Client: The most distinctive residue at this binding site is a tryptophan on the target's surface, with prolines close by. The target is the Cyanovirin-N domain protein from Herpetosiphon, and the binder is a helical miniprotein of 78 residues. Here are both sequences.
Target: MSVQEQAKEYVPAGSYQRTSQNINVTLTALCQKNDGSWVQSPPLSYSANQAGSITDLANMDGVLTLFTDNPANHNVSDNLGPFVPAGSYQRTSQQVSVTLNAVCQKIDGQWVPSQPLNYTAEQAANAKDIANRDGNLRLE
Starting binder: MSAAARRYVRLTSEYSALQLRAQAEGYADFDEMRREAIAILRELRELARELGLPDAERFYEELIRWYSDPENESFRLR
How does the binder meet that tryptophan?

Consultant: It is the target's W111, and the binder's M1 packs against it. Nearby, binder residues A5 and Y8 rest on the target's P113. Further along the same helix, V9, S16, Q19, L20 and Q23 run across target residues from N22 to L66. A second helix brings D55, A56, F59, L63 and W66 to the target's Q115, P116, T26, T99, P42 and P43. Keep in mind that both the structures and the binding effects discussed here come from computation; no laboratory has measured them.

Client: Take the mutant F59->H/L63->F. In the template, F59 packs on the target's T26 and T99, and L63 on its P43. Does this mutant bind more or less avidly?

Consultant: Much less avidly, by prediction, so the template stays. H59 now meets T99 and P116, while F63 reaches T26, T28 and P43. Histidine is more polar than phenylalanine, which may hurt in this spot, but the two changes can't be separated.

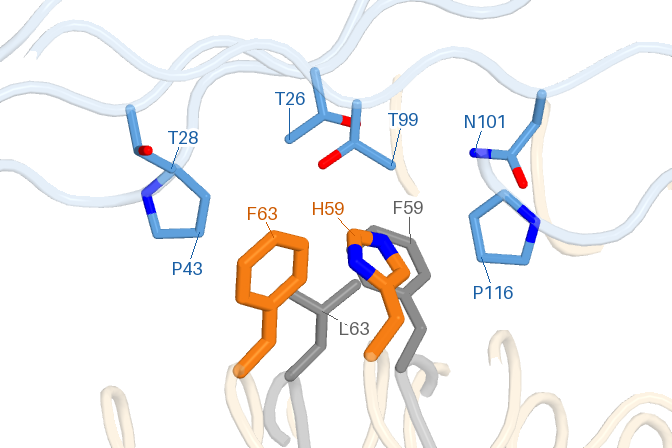
Binder changes F59->H and L63->F near target residues T26, P43, T99 and P116; old side chains are gray, new ones orange and the target's residues blue. These views use one predicted model apiece and draw its polar contacts as dashes; the text follows the consensus of the predictions, so the two can differ.

Client: Now M1->V/A56->I. M1 packs on the target's W111; A56 packs on P116, and its backbone hydrogen-bonds to Q115. Is the pair favourable or unfavourable?

Consultant: Strongly unfavourable, the predictions say, and the template is kept. Neither new residue can be placed reliably in the model. Isoleucine is much bulkier than alanine and may crowd the helix against the target, though valine at position 1 could share the blame.

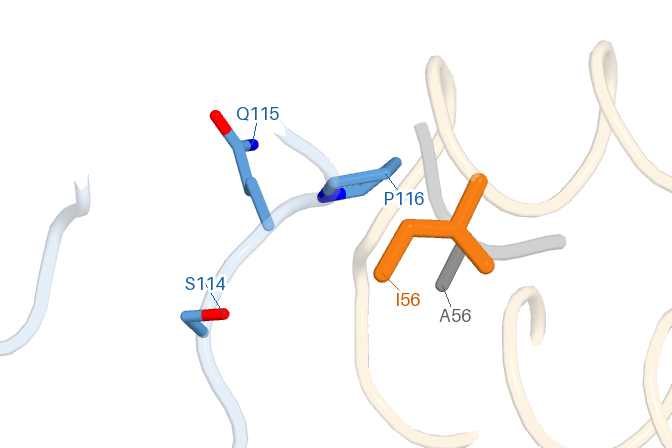
Binder change A56->I, with target residues S114, Q115 and P116.

Client: What about L53->Y alone? L53 sits in a loop and packs on the target's Q115. Does the change improve binding, or is it a liability?

Consultant: It's a serious liability in the modelling, and the template doesn't move. The position of Y53 is too uncertain to read any contacts from it. Tyrosine is larger than leucine and adds a polar hydroxyl, either of which may be unwelcome.

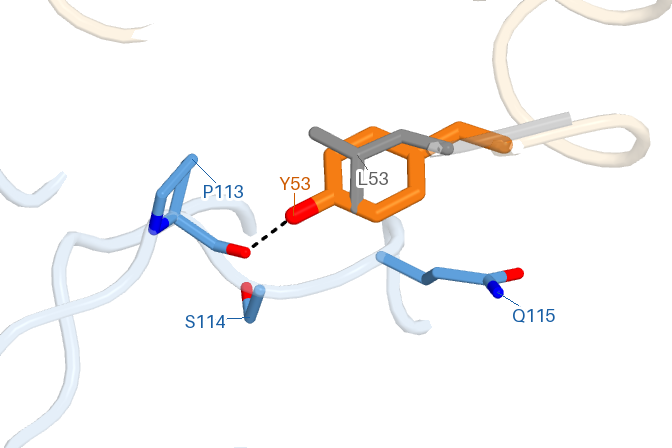
Binder change L53->Y, with target residues P113, S114 and Q115.

Client: Suppose someone swaps in D55->S/F75->D. D55 packs on the target's Q115 and P116, with a backbone hydrogen bond to Q115; F75 packs on P42 and V63. Is that an upgrade?

Consultant: No, a predicted downgrade, and the template carries on. S55 keeps D55's contacts and adds a side-chain hydrogen bond to Q115, whereas D75 holds no lasting contact with the target. The contacts don't settle which change does the harm.

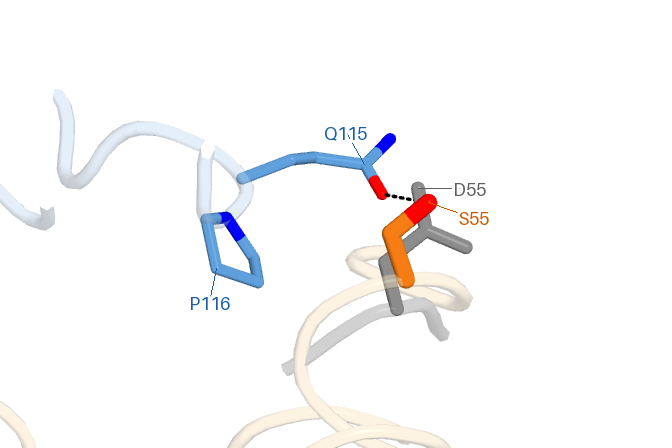
Binder change D55->S, with target residues Q115 and P116.

Client: Would M1->E/Q19->N leave the binder binding any differently from the template? M1 packs on the target's W111. Q19 packs on S45, and its side chain hydrogen-bonds to the backbone of P43 and S45.

Consultant: Yes, more weakly, according to the model, so the template remains. E1 loses W111, and N19 keeps only its packing on S45. Elsewhere, the binder's L20 gains L66 and its Y27 gains V63. A charged glutamate probably suits the tryptophan less well than methionine does, but Q19->N may contribute too.

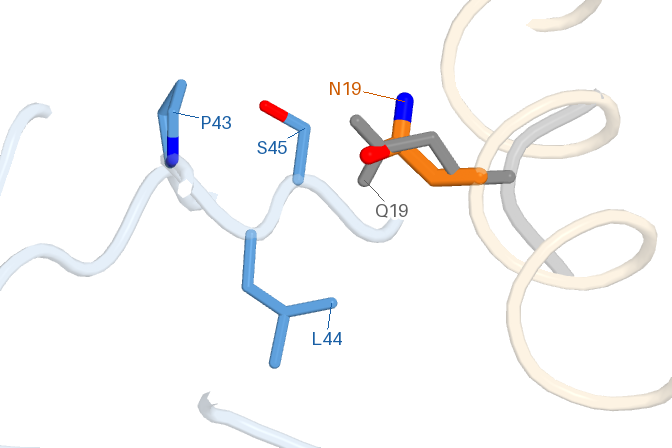
Binder change Q19->N, with target residues P43, L44 and S45.

Client: Next, Y8->T/V9->Y. Y8 packs on the target's P113, and V9 on N22 and V103. Which way does binding go?

Consultant: Downward, as predicted, leaving the template in place. T8 still meets P113. Y9 hydrogen-bonds to Q21 and to the backbone of N22 but gives up V103, while M1 loses W111 and A5 loses P113. New polar contacts apparently don't repay the lost hydrophobic ones, though the pair hides each change's share.

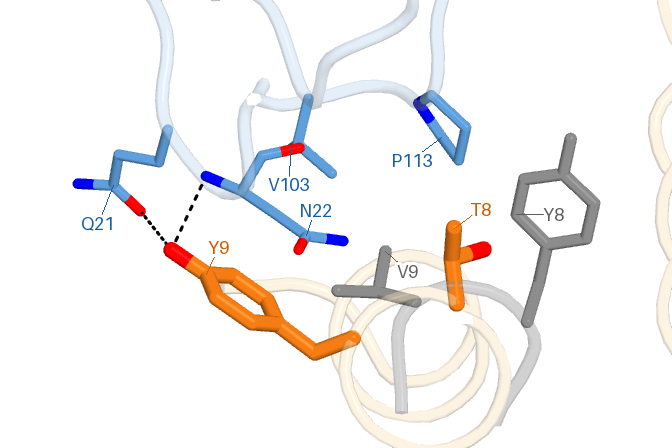
Binder changes Y8->T and V9->Y, with target residues Q21, N22, V103 and P113.

Client: Back to position 53, with L53->D. The leucine still packs on the target's Q115. Does aspartate make the binder more or less avid?

Consultant: Far less avid, the computation suggests, and the template holds. Again the model can't settle where the new residue lies. Aspartate swaps a hydrophobic side chain for a charged one, a likely drawback here.

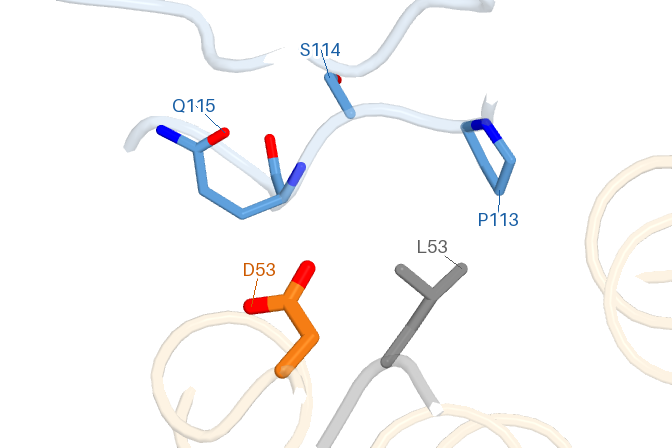
Binder change L53->D, with target residues P113, S114 and Q115.

Client: And Y8->L/L53->Q, where Y8 packs on the target's P113 and L53 on Q115? Favourable or unfavourable?

Consultant: Unfavourable by a wide margin in the predictions; the template is unchanged. Both replacements lack a trustworthy position. Glutamine is polar where leucine isn't, which may matter, but Y8->L clouds the reading.

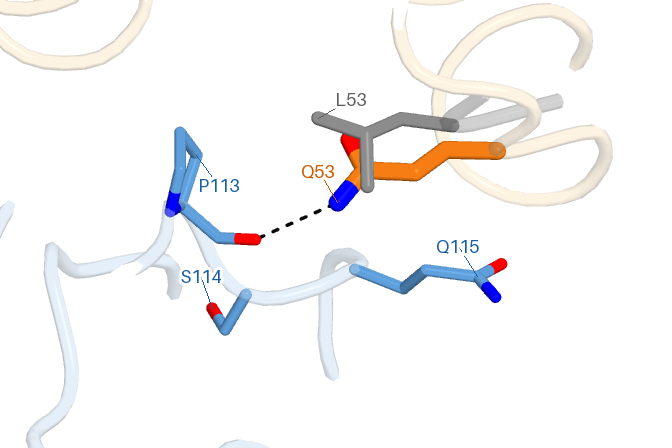
Binder change L53->Q, with target residues P113, S114 and Q115.

Client: Consider S16->V/L77->W. S16 packs on the target's Y46 and hydrogen-bonds to N24, with a backbone hydrogen bond to Q50. L77 has no steady contact. Improvement or liability?

Consultant: An improvement, by prediction, and this mutant becomes the template. V16 gives up those hydrogen bonds and packs on S45 and Y46; W77 only grazes M60. Valine's hydrophobic surface probably suits the tyrosine, but W77 may also help.

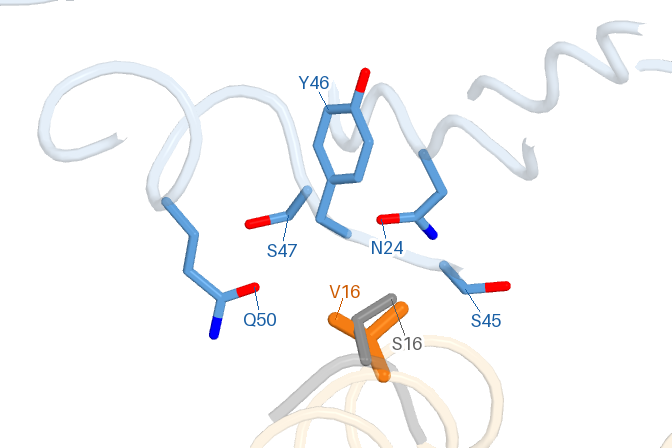
Binder change S16->V, with target residues N24, S45, Y46, S47 and Q50.

Client: From that new template, suppose someone swaps in A5->R/F59->W. A5 packs on the target's P113, F59 on T26 and T99. An upgrade?

Consultant: No, a steep downgrade is expected, so the template stands. R5 keeps P113 and hydrogen-bonds to Q110, and W59 keeps both threonines, yet M1 loses W111 and P113. Both new side chains are larger than the old ones, which may disturb the fit; the contacts don't say which matters more.

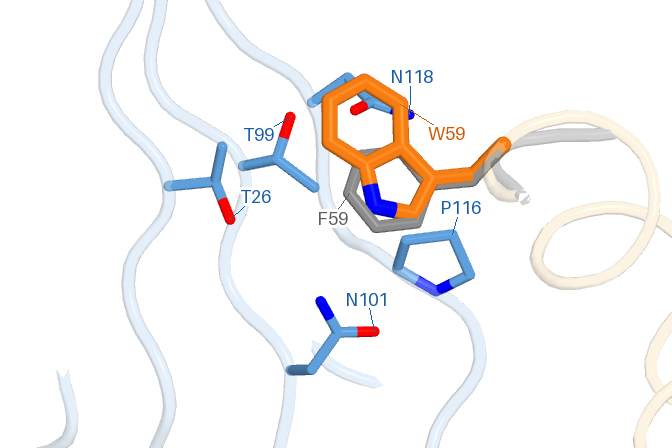
Binder change F59->W, with target residues T26, T99, N101, P116 and N118.

Client: Would Q19->K/D55->L bind any differently from the template? Q19 hydrogen-bonds to the target's S45 and to the backbone of P43 and S45. D55 packs on Q115 and P116, and its backbone bonds to Q115.

Consultant: Yes, far more weakly in the modelling; the template is retained. The whole binder shifts, and neither new residue keeps a steady contact. M1 loses P113, and Q23 loses T65 and L66. With so much moving at once, no single change can be blamed.

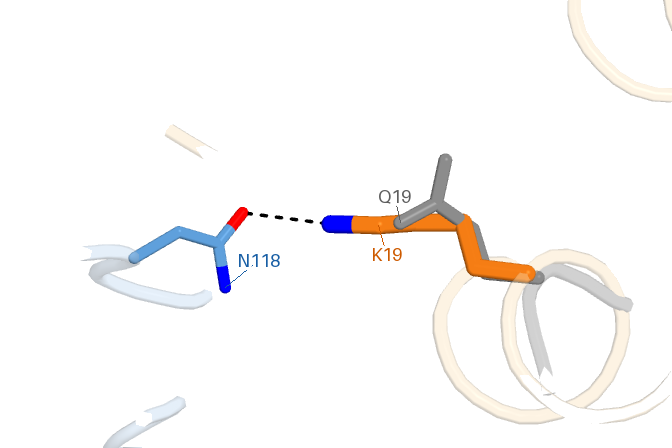
Binder change Q19->K, with the old binder laid onto the new pose and target residue N118 drawn.

Client: Try tyrosine at both places, Q19->Y/D55->Y, replacing those same contacts with the target's P43, S45, Q115 and P116. In which direction does binding move?

Consultant: Sharply downward, the predictions indicate, and the template survives. The model gives no dependable placement for either tyrosine. Both are bulkier than what they replace, so crowding is a fair guess, at one position or both.

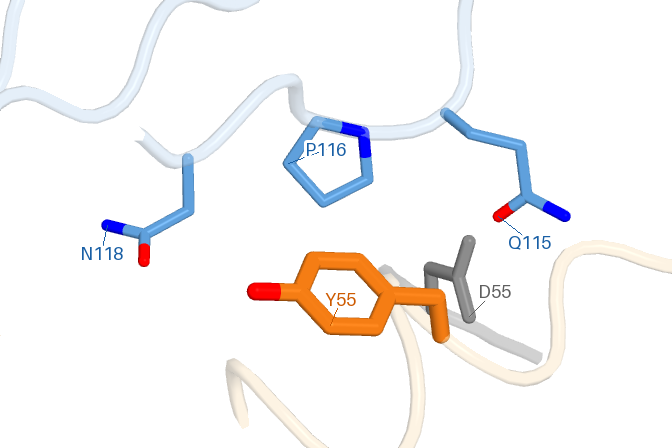
Binder change D55->Y, with the variant laid onto the earlier design's pose and target residues Q115, P116 and N118 drawn.

Client: Now V9->A/R78->H. V9 packs on the target's N22 and V103, while R78 has no steady contact. More avid, or less?

Consultant: Less avid, it's predicted, so the template stays put. A9 keeps only a backbone hydrogen bond to N22. H78 gains packing and a hydrogen bond at D61, and the binder's T12 and S13 bond to N22, but M1 loses P113. Alanine is probably too small to replace valine's packing, though H78 isn't cleared.

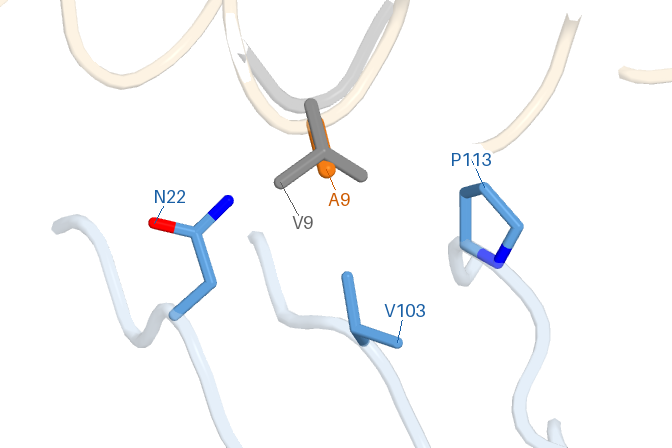
Binder change V9->A, with target residues N22, V103 and P113.

Client: R78->W comes by itself, at that same residue without steady contact. Favourable or unfavourable?

Consultant: Very unfavourable, on the computed evidence; the template persists. W78 packs on the target's P116, but the binder shifts and M1 loses both W111 and P113. A large aromatic here may pull the binder out of place.

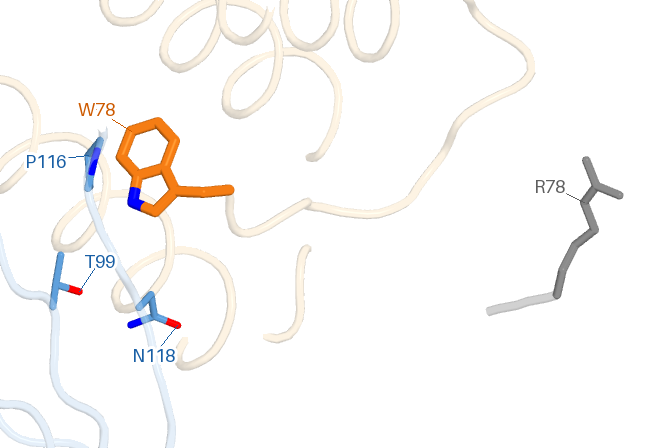
Binder change R78->W, with the old binder laid onto the new pose and target residues T99, P116 and N118 drawn.

Client: Then Q19->V/F75->R. Q19 hydrogen-bonds to the target's S45 and to the backbone of P43 and S45; F75 packs on P42 and V63. Does this improve binding, or is it a liability?

Consultant: A large improvement, by prediction, and it becomes the template. V19 packs on L44 and S45. R75 has no steady contact, but L20 gains Y46, Y27 gains P42, and R76's backbone bonds to K33. Hydrophobic valine beside L44 may outweigh the lost hydrogen bonds; arginine's share is unknown.

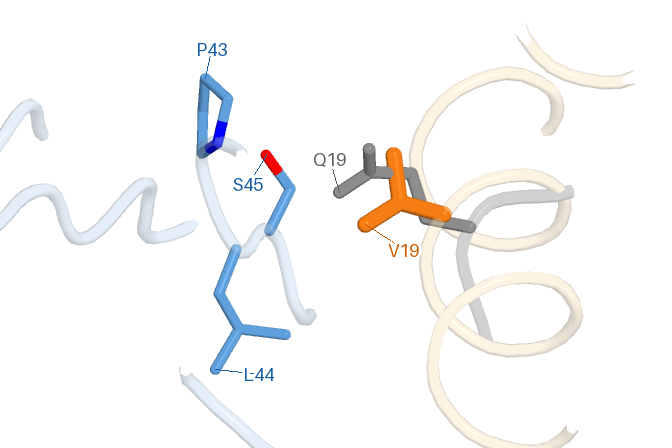
Binder change Q19->V, with target residues P43, L44 and S45.

Client: On that template, E73->A alters a residue that has no steady contact with the target. Is it an upgrade?

Consultant: Yes, a predicted upgrade, and the template now carries it. A73 touches nothing on the target either. L20 gains L66 and R75 gains V39, while R76 loses its bond to K33. The change removes a negative charge, but the contacts don't explain the gain directly.

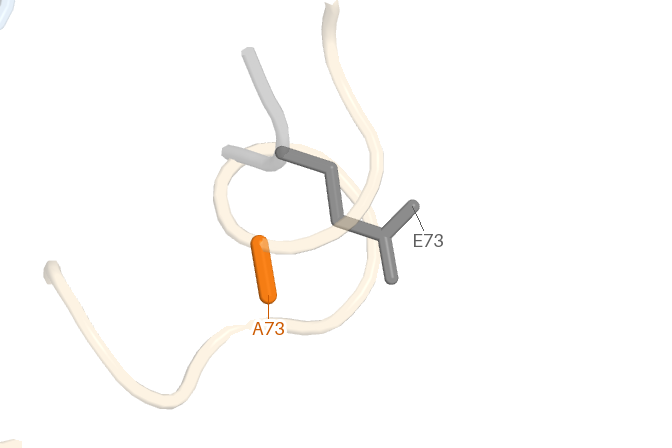
Binder change E73->A, with no target residue close enough to be drawn.

Client: Does L20->F bind differently from the template? L20 packs on the target's Y46, Q50 and L66.

Consultant: Yes, more weakly, says the model, so the template is untouched. F20 keeps Q50 and L66 and finds T68, but loses Y46. V19 loses L44, Y27 loses P42 and M1 loses P113. Phenylalanine's greater bulk may disturb its neighbours.

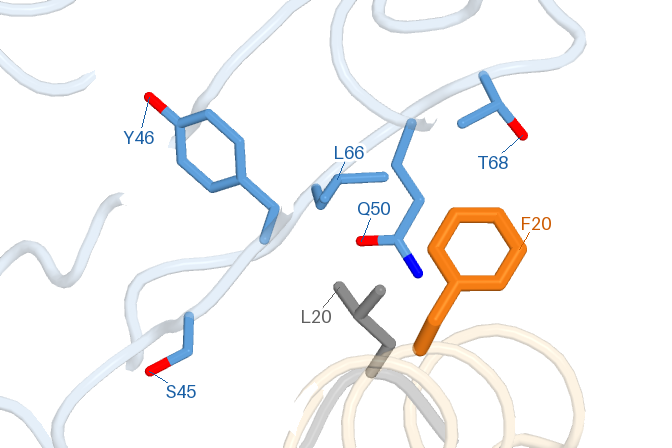
Binder change L20->F, with target residues S45, Y46, Q50, L66 and T68.

Client: And V9->P/R78->L? V9 packs on the target's N22 and V103; R78 makes only passing contact with M60, D61 and V63. Which direction?

Consultant: Steeply downward in the predictions, and the template is kept. P9 holds V103 but loses N22, and L78 packs on M60 and V63. M1 and A5 lose P113, and Q23 loses L44. Proline tends to disrupt helices, a likely problem at position 9, though R78->L may add to it.

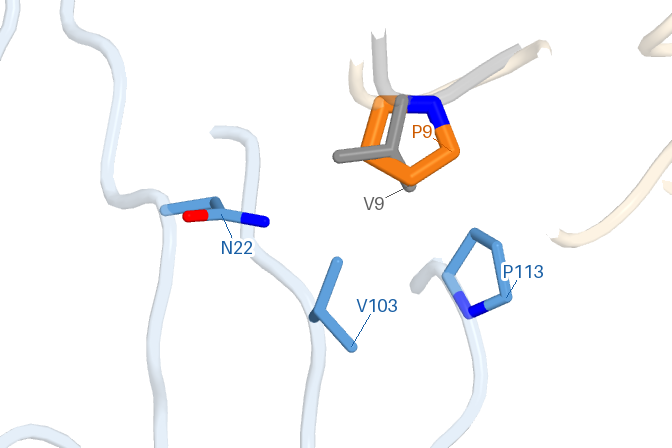
Binder change V9->P, with target residues N22, V103 and P113.

Client: Which design comes out on top, then?

Consultant: The template carrying S16->V, L77->W, Q19->V, F75->R and E73->A, which is predicted to bind far better than the start.
Best design: MSAAARRYVRLTSEYVALVLRAQAEGYADFDEMRREAIAILRELRELARELGLPDAERFYEELIRWYSDPENASRRWR

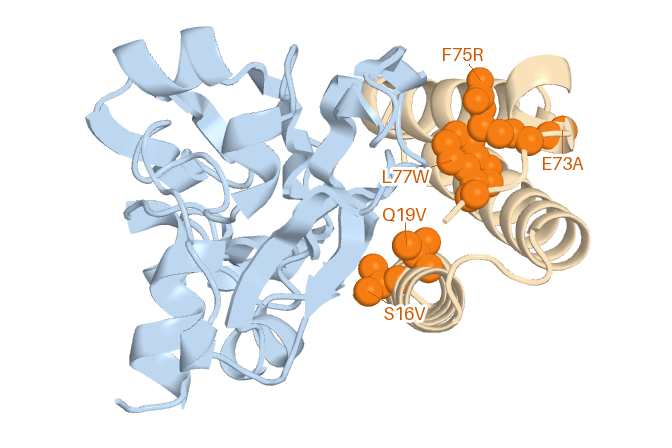
The whole final complex, with the target pale blue, the binder pale orange and the side chains that differ from the start as orange spheres.

Client: So what does this target want from a binder?

Consultant: The predictions favour a mostly hydrophobic helix face. Near the target's W111 and P113, they favour keeping M1, A5 and Y8, though every replacement there is tested in a pair. V9 looks best as valine: tyrosine, alanine and proline all lose, again in pairs. Valines at 16 and 19 suit the stretch from L44 to Y46, while asparagine, lysine and tyrosine at 19 all appear in losing pairs. L20 should stay leucine, since phenylalanine alone weakens binding.

On the other side, L53 needs to remain a leucine; tyrosine and aspartate each fail alone. D55 and the small A56 place their backbones against Q115, and all their replacements sit in losing pairs. F59 faces T26 and T99, and neither histidine nor tryptophan is in a winning pair. Near the end of the chain, alanine at 73 helps by itself, and arginine at 75 belongs to a winning pair. R78 is better left alone: tryptophan there is harmful even though it gains a contact. Above all, avoid polar groups at 53, extra bulk at 20 and proline within the first helix, and don't count a new contact as a gain if it costs the binder its established ones.